# Mutating a nanobody against a four helix bundle protein

The target is a four helix bundle protein from Bacteroidota: MRDYQKLDVWKKSHLMVLYVYKFILPDFPAHEKYDLQSQVKRAAYSVPLNIVEGAGRRTEKDFAHFLDNALGSVQEMEYACFLAKDLEYLEESKYLEIYKMVGEVKAMLIGLIKHLRP

The starting nanobody, numbered sequentially along its chain: EVQLVESGGGLVQPGRSLTLSCAASGFTIDDYLMTWYRQAPGKQRELVAFIYRDLSYDADSVKGRFTISRDNAKNSIYLQMNSLRPEDTALYYCAADRVRNIESKGGFDYWGQGTQVTVSS

Predicted structure:
């Protein structure tokens, strides 16, 4: 069992979730609370949750499976933030920052998955 | 009374380095999201870096050149700025927000007044 707190990908994804909660979620209008805002929120925290669950698994195969789920969640969040930008809920500068954070987390997930599945 | 006080700004030549400090009083920074922003004249405020406990993020525009750090004993955060460029010229200021309230309000609990950094030959 791995200590997820030592994983760089968890650290970056946790910071990404803090950014979403602090800078992204407050910009949504009230009518999106149970719709797009909820989707962004769930996709965001699902990334580190899947990393944490995978880190608790005994096999590298199981770990990599949960990292695949984390990768799917980060891609879902990326699209939901892009949609929020197109709908003018988000300023472009906030979108560009989350886009860069997502890119870093995606690269880390892909690299770790490749390491586990040589 | 709560204050955030930035220092360390100045006039420097391109390629040189500066270290900015942000000293907090009236609260402890331990569980705060501590952030450096900058704003150049006529431009929008730009995120530079933030730090929460031992986790830090640097914006893409300064990645590899700037490093945020914290010293809980001095109740301060720092911004090490290397390889400075004319486009880094701005008013630099810090902000703090308590993480447990982060979802509910947007904005920051506390802001500093800023320290000017000017990069020119």
């Amino acid at each position: 069992m791995r200590d997820y707190q030592k994983l760089d990908v968890w650290k970056k994804s946790h910071l990404m979730v803090l950014y979403v909660y602090k800078f992204i979620l407050p910009d949504f209008p009230a009518h999106e609370k149970y719709d797009l805002q909820s989707q962004v929120k769930r996709a965001a925290y699902s990334v580190p949750l899947n990393i944490v669950e995978g880190a608790g698994r005994r096999t590298e195969k199981d770990f990599a499976h949960f990292l695949d789920n984390a990768l799917g969640s980060v891609q879902e969040m990326e699209y939901a933030c892009f949609l929020a930008k197109d709908l003018e809920y988000l300023e472009e500068s906030k979108y560009l920052e989350i886009y860069k954070m997502v890119g870093e987390v995606k690269a880390m997930l892909i690299g770790l998955i490749k390491h586990l599945r040589p | 009374e709560v204050q955030l006080v930035e220092s360390g700004g100045g006039l420097v030549q391109p390629g040189r380095s500066l270290t900015l400090s942000c000293a907090a009083s009236g609260f402890t920074i331990d569980d705060y999201l501590m952030t450096w922003y900058r704003q150049a004249p006529g431009k929008q405020r730009e995120l530079v870096a933030f730090i929460y406990r031992d986790l830090s993020y640097d914006a893409d525009s300064v990645k590899g050149r700037f490093t945020i750090s914290r010293d809980n004993a001095k109740n301060s955060i720092y911004l090490q700025m290397n390889s400075l460029r004319p486009e880094d010229t701005a008013l630099y200021y810090c902000a703090a927000d308590r993480v447990r309230n982060i979802e509910s309000k947007g904005g920051f609990d506390y802001w500093g007044q800023g320290t000017q950094v000017t990069v020119s030959s």

Nothing here is measured: all structures and outcomes are computed predictions.

## Tyrosine 57 to histidine

What does a smaller ring do in the binder's CDR2 loop?

It is predicted to strengthen binding, and this variant becomes the working design. Like tyrosine, histidine hydrogen-bonds to target Glu97 and rests against Met101. Binder Asp60 gains a backbone hydrogen bond to target Glu97, so the smaller ring may let this region settle better.

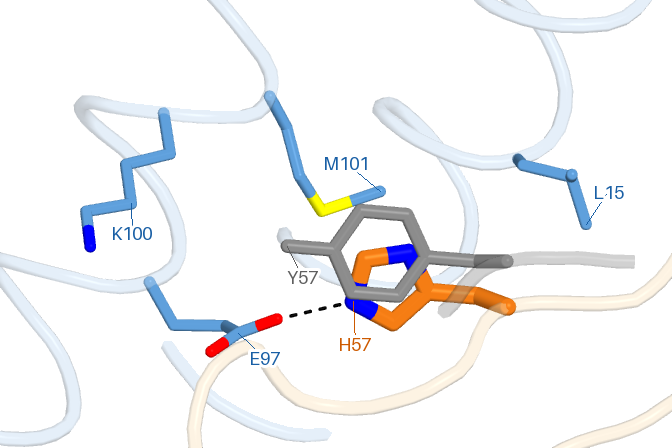
Tyrosine 57 (gray) to histidine (orange), with target Leu15, Glu97, Lys100 and Met101 (blue). Here and below, any dashes link polar atoms that lie close in one sampled model; only those that persist from model to model count as bonds in the text.

## Valine 99 to glutamate, glycine 106 to leucine

How does CDR3 take added charge and bulk?

The pair scores below the working design and is dropped. Binder Val99 and Gly106 graze target Leu18 and Pro26, respectively, and neither replacement holds a contact. Losing those touches, or glycine's flexibility, may be the cost.

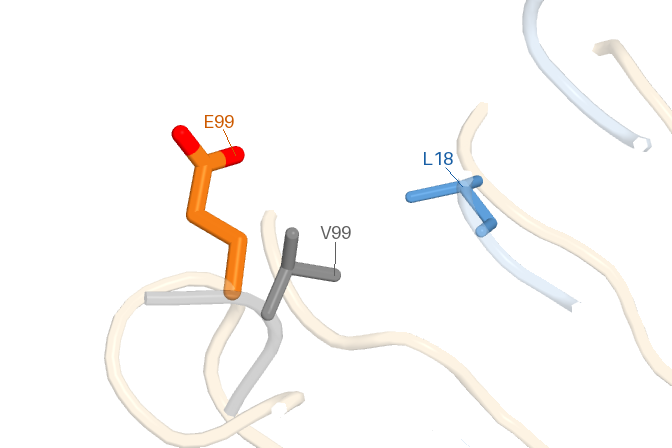
Valine 99 to glutamate, with target Leu18.

## Threonine 35 to isoleucine, leucine 55 to tryptophan, histidine 57 to tyrosine

What follows from larger side chains in CDR1 and CDR2?

Predicted binding weakens, so none is kept. Binder Ile35 meets target Phe23 more fully, and binder Trp55 adds target His14 to leucine's contacts with Trp10, Lys11 and Leu15. Binder Tyr57 keeps histidine's partners but undoes the first step, which may outweigh the extra contact.

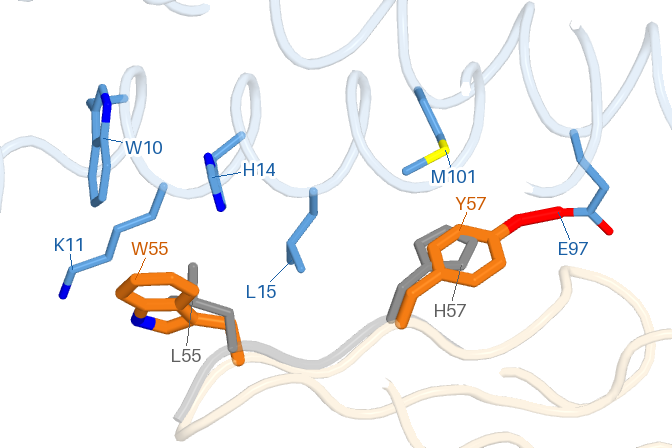
Leucine 55 to tryptophan and histidine 57 to tyrosine, with target Trp10, Lys11, His14, Leu15, Glu97 and Met101.

## Serine 104 to tyrosine, phenylalanine 108 to leucine

What if CDR3 gains one ring and loses another?

The variant scores about level with the working design, which stays. Binder position 104 has no lasting contact either way. Binder Phe108 lies against target Lys22 and Phe23, whereas leucine only brushes Lys22, and binder Gly107 loses its backbone hydrogen bond to that lysine. Binder Tyr37 now reaches target Phe23, perhaps compensating.

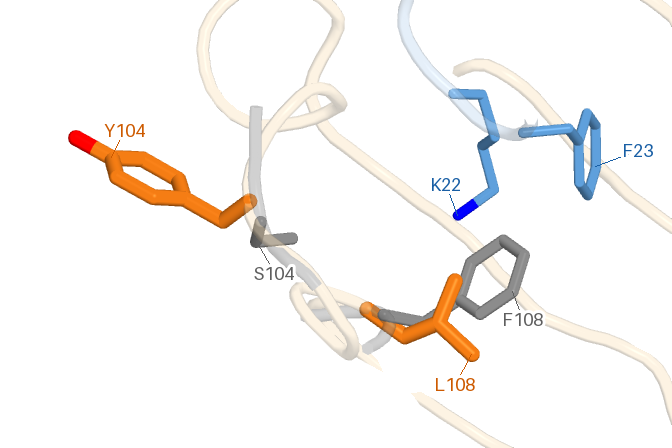
Phenylalanine 108 to leucine and serine 104 to tyrosine, with target Lys22 and Phe23.

## Serine 56 to phenylalanine, alanine 59 to asparagine

How do lightly engaged CDR2 positions respond to bigger residues?

This step scores below the working design and is discarded. Before and after, binder position 56 only skims target Leu15, and position 59 target Glu97. The contacts do not explain the decline.

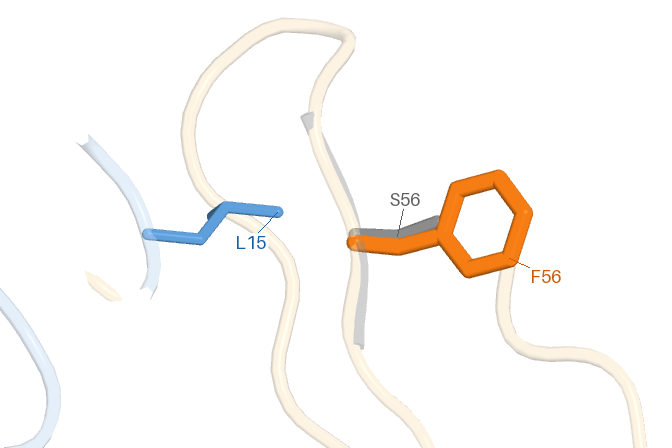
Serine 56 to phenylalanine, with target Leu15.

## Isoleucine 102 to leucine, glutamate 103 to glycine

What comes of reshaping one CDR3 side chain and removing its neighbour?

Together the mutations are predicted to strengthen binding greatly, and both are kept. Binder Leu102 retains isoleucine's contacts with target Tyr21 and Lys22. Binder Glu103 touches target Tyr21 and Leu25 and forms a salt bridge with Lys41; glycine trades these for a backbone-to-backbone hydrogen bond with Tyr21. Meanwhile, binder Tyr37 replaces Phe108 against target Phe23. Glycine may let the loop approach the helix more closely, though neither mutation is tested alone.

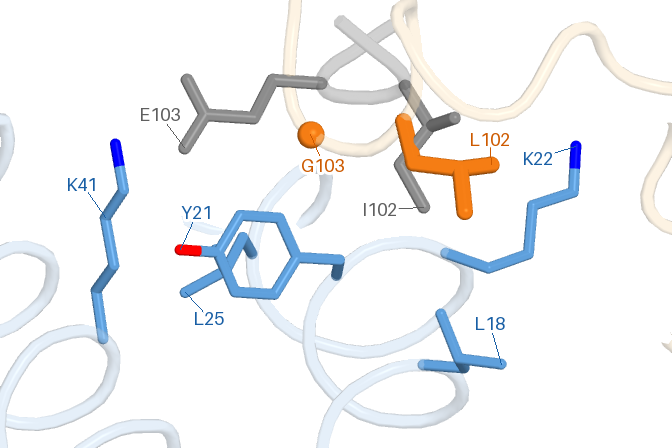
Isoleucine 102 to leucine and glutamate 103 to glycine, with target Leu18, Tyr21, Lys22, Leu25 and Lys41.

## Leucine 33 to aspartate, leucine 55 to isoleucine, glycine 103 to tyrosine

What happens when each CDR changes at a contact position?

The result scores far below the working design and is rejected. It cannot be placed reliably on the target, so its contacts are unknown. At stake are binder Leu33 against target Lys22, binder Leu55 against target Trp10, Lys11, His14 and Leu15, and the backbone bond of binder Gly103.

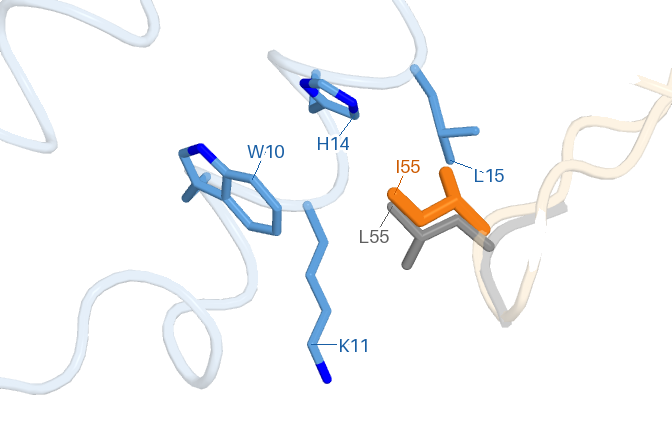
Leucine 55 to isoleucine, laid onto the earlier pose, with target Trp10, Lys11, His14 and Leu15.

## Tyrosine 52 to phenylalanine, leucine 55 to phenylalanine

How does CDR2 fare with phenylalanine at both sites?

Predicted binding weakens sharply, and the working design stands. Binder position 52 loses its hydroxyl but stays against target Leu18. Binder Phe55 keeps target Trp10, His14 and Leu15 but loses Lys11. A rigid ring may fit there less well than leucine, although either mutation could be responsible.

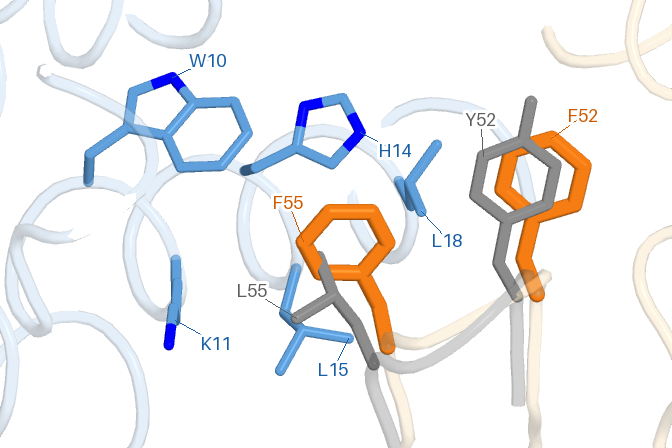
Leucine 55 and tyrosine 52 to phenylalanine, with target Trp10, Lys11, His14, Leu15 and Leu18.

## Tyrosine 52 to tryptophan, aspartate 97 to threonine

What about a larger ring in CDR2 and one less charge in CDR3?

This pair scores above the working design and replaces it. Binder Trp52 covers target Leu18, as tyrosine does. Binder Thr97 stays against target Lys22, exchanging aspartate's salt bridge for a hydrogen bond. A hydroxyl is cheaper to remove from water than a carboxylate, which may suit this site.

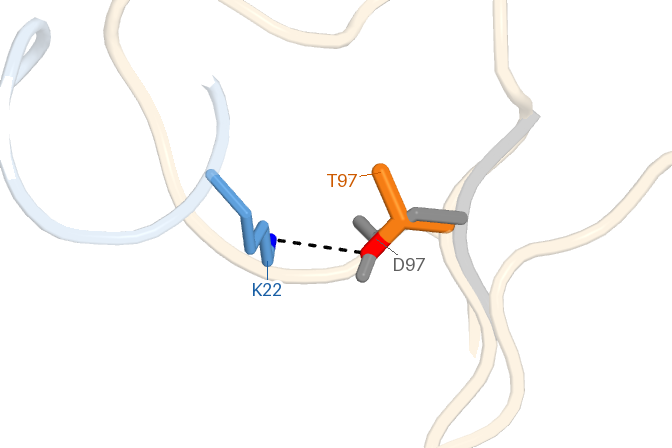
Aspartate 97 to threonine, with target Lys22.

## Leucine 55 to phenylalanine, lysine 105 to arginine

How does this CDR2 ring combine with a different positive residue in CDR3?

The combination scores far below the working design and is dropped. Binder Phe55 keeps leucine's partners, but binder Phe50 loses target Leu15. Where binder Lys105 grazes target Pro26, arginine sits near target Lys33. Both disturbed packing and charge repulsion could contribute.

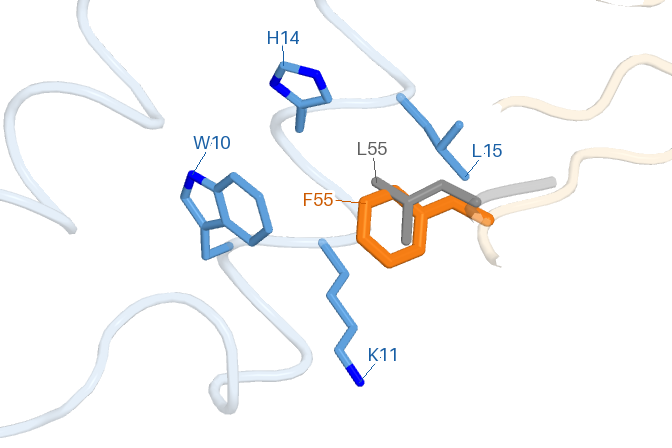
Leucine 55 to phenylalanine, with target Trp10, Lys11, His14 and Leu15.

## Leucine 55 to tyrosine

What does an aromatic residue do here on its own?

It is predicted to weaken binding greatly, so leucine stays. Tyrosine touches target Trp10, Lys11 and Leu15 but loses His14. This isolated mutation suggests that the patch prefers leucine's compact shape, consistent with the earlier tryptophan and phenylalanine variants.

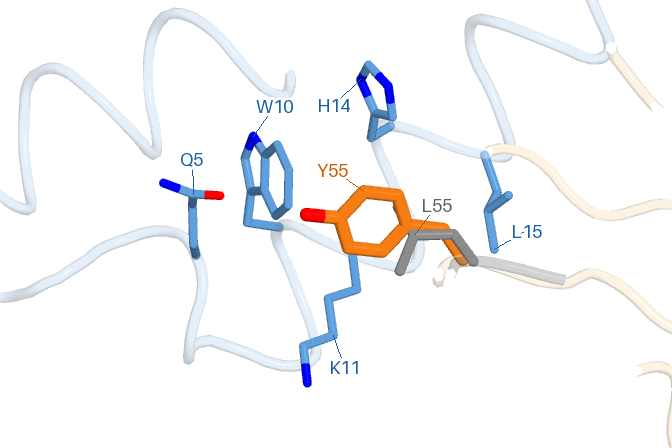
Leucine 55 to tyrosine, with target Gln5, Trp10, Lys11, His14 and Leu15.

## Phenylalanine 50 to asparagine

What if a CDR2 ring becomes a small amide?

The mutant scores far below the working design and is set aside. Binder Phe50 nestles against target Leu15, Tyr19 and Phe23, while the asparagine variant has no dependable placement. A short polar group probably cannot cover this hydrophobic surface.

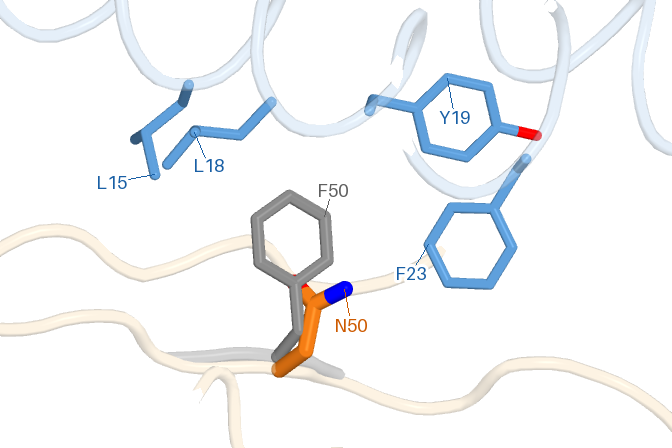
Phenylalanine 50 to asparagine, laid onto the earlier pose, with target Leu15, Leu18, Tyr19 and Phe23.

## Tryptophan 52 to tyrosine, asparagine 101 to aspartate

What results from restoring this CDR2 tyrosine while adding an acid to CDR3?

Predicted binding is essentially unchanged, and neither mutation is adopted. Either ring contacts target Leu18, and binder position 101 has no stable partner. This hints that binder Thr97 matters more than Trp52 in their joint gain, unless Asp101 masks a loss.

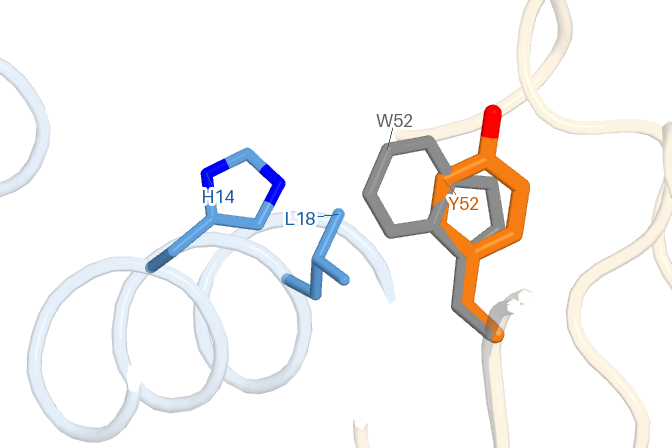
Tryptophan 52 to tyrosine, with target His14 and Leu18.

## Leucine 33 to lysine, leucine 55 to phenylalanine, phenylalanine 108 to leucine

How does a positive charge in CDR1 fare alongside two hydrophobic swaps?

The variant scores far below the working design and is discarded. Its position on the target is uncertain. Binder Phe108 already lacks a lasting contact, so likelier causes are the ring at binder position 55 and a lysine where binder Leu33 meets target Lys22.

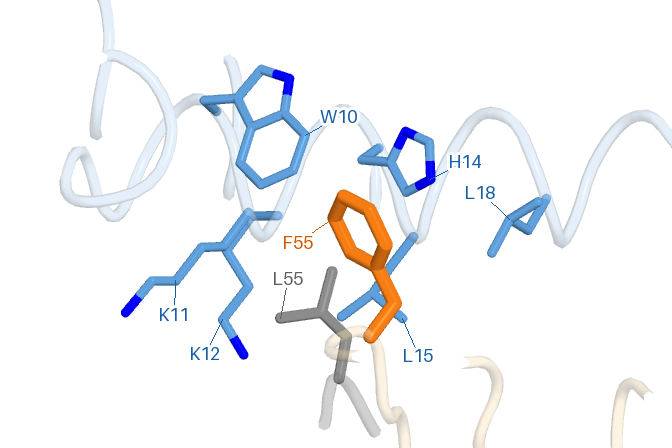
Leucine 55 to phenylalanine, laid onto the earlier pose, with target Trp10, Lys11, Lys12, His14, Leu15 and Leu18.

## Glycine 103 to phenylalanine

What does a large side chain do at this CDR3 position?

It is predicted to weaken binding, so glycine remains. The ring reaches target Leu25, Pro26 and Gln37, but the backbone bond to target Tyr21 disappears. Glycine's small size or flexibility seems worth more than the added surface.

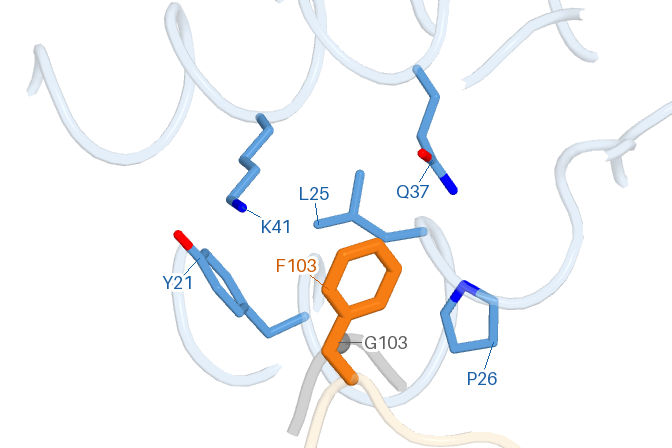
Glycine 103 to phenylalanine, with target Tyr21, Leu25, Pro26, Gln37 and Lys41.

## Arginine 100 to glutamate, asparagine 101 to aspartate, serine 104 to tyrosine

What happens when CDR3 becomes more negative and gains a ring?

This step scores above the working design, and all three mutations are kept. None of the new residues holds a target contact, whereas binder Ser104 brushes target Pro26. Binder Gly106 gains a backbone hydrogen bond to target Lys22, while binder Gly103 loses its bond to target Tyr21 and binder Lys63 its salt bridge with target Glu104. The loop may shift, or its charge may suit the target's lysines; the contacts do not settle it.

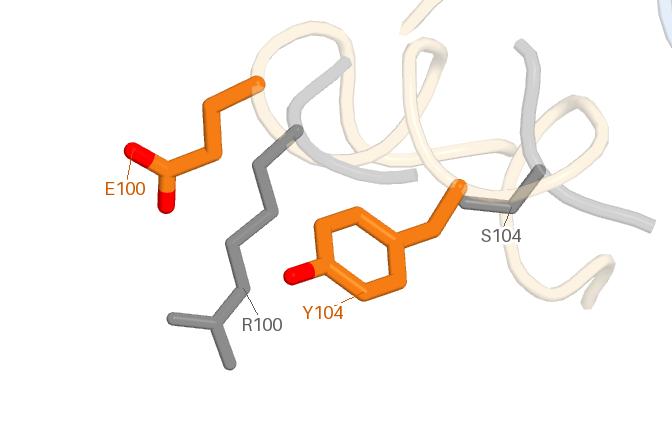
Serine 104 to tyrosine and arginine 100 to glutamate, with no target residue near enough to draw.

## What this target wants from a binder

The best design scores far above the start and carries His57, Leu102, Gly103, Trp52, Thr97, Glu100, Asp101 and Tyr104: EVQLVESGGGLVQPGRSLTLSCAASGFTIDDYLMTWYRQAPGKQRELVAFIWRDLSHDADSVKGRFTISRDNAKNSIYLQMNSLRPEDTALYYCAATRVEDLGYKGGFDYWGQGTQVTVSS

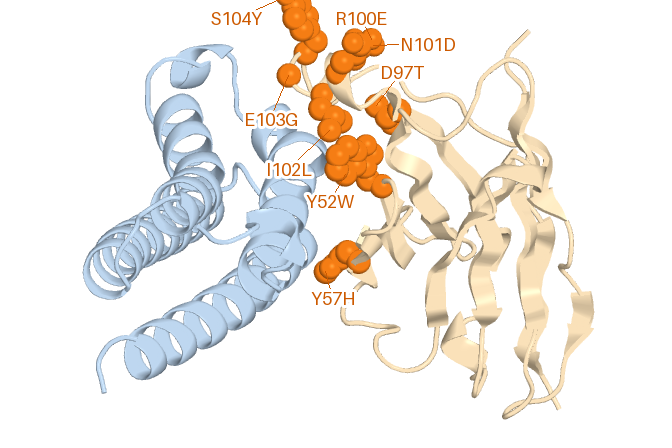
The final complex, with the target pale blue, the binder pale orange and mutated side chains as orange spheres.

The predictions favor hydrophobic cover for the target's helix: binder Phe50 on target Leu15, Tyr19 and Phe23, supported by framework Tyr37 and Leu47. They favor leucine at binder position 55, against target Trp10, Lys11 and Leu15, and tryptophan or tyrosine at 52, over target Leu18. Histidine is preferred to tyrosine at binder position 57, beside target Glu97 and Met101, while binder Asp60 pairs with target Lys100.

Target Lys22 is a hub: binder Leu33 and Leu102 flank it, Thr97 and the Gly106 backbone supply hydrogen bonds, and Asp109 supplies a salt bridge. Glycine is favored at binder position 103, even though its backbone bond does not persist.

The predictions argue against rings at binder positions 55 and 103, a small polar residue at 50 and, less certainly, a charge at 33. Extra contacts alone do not ensure stronger predicted binding.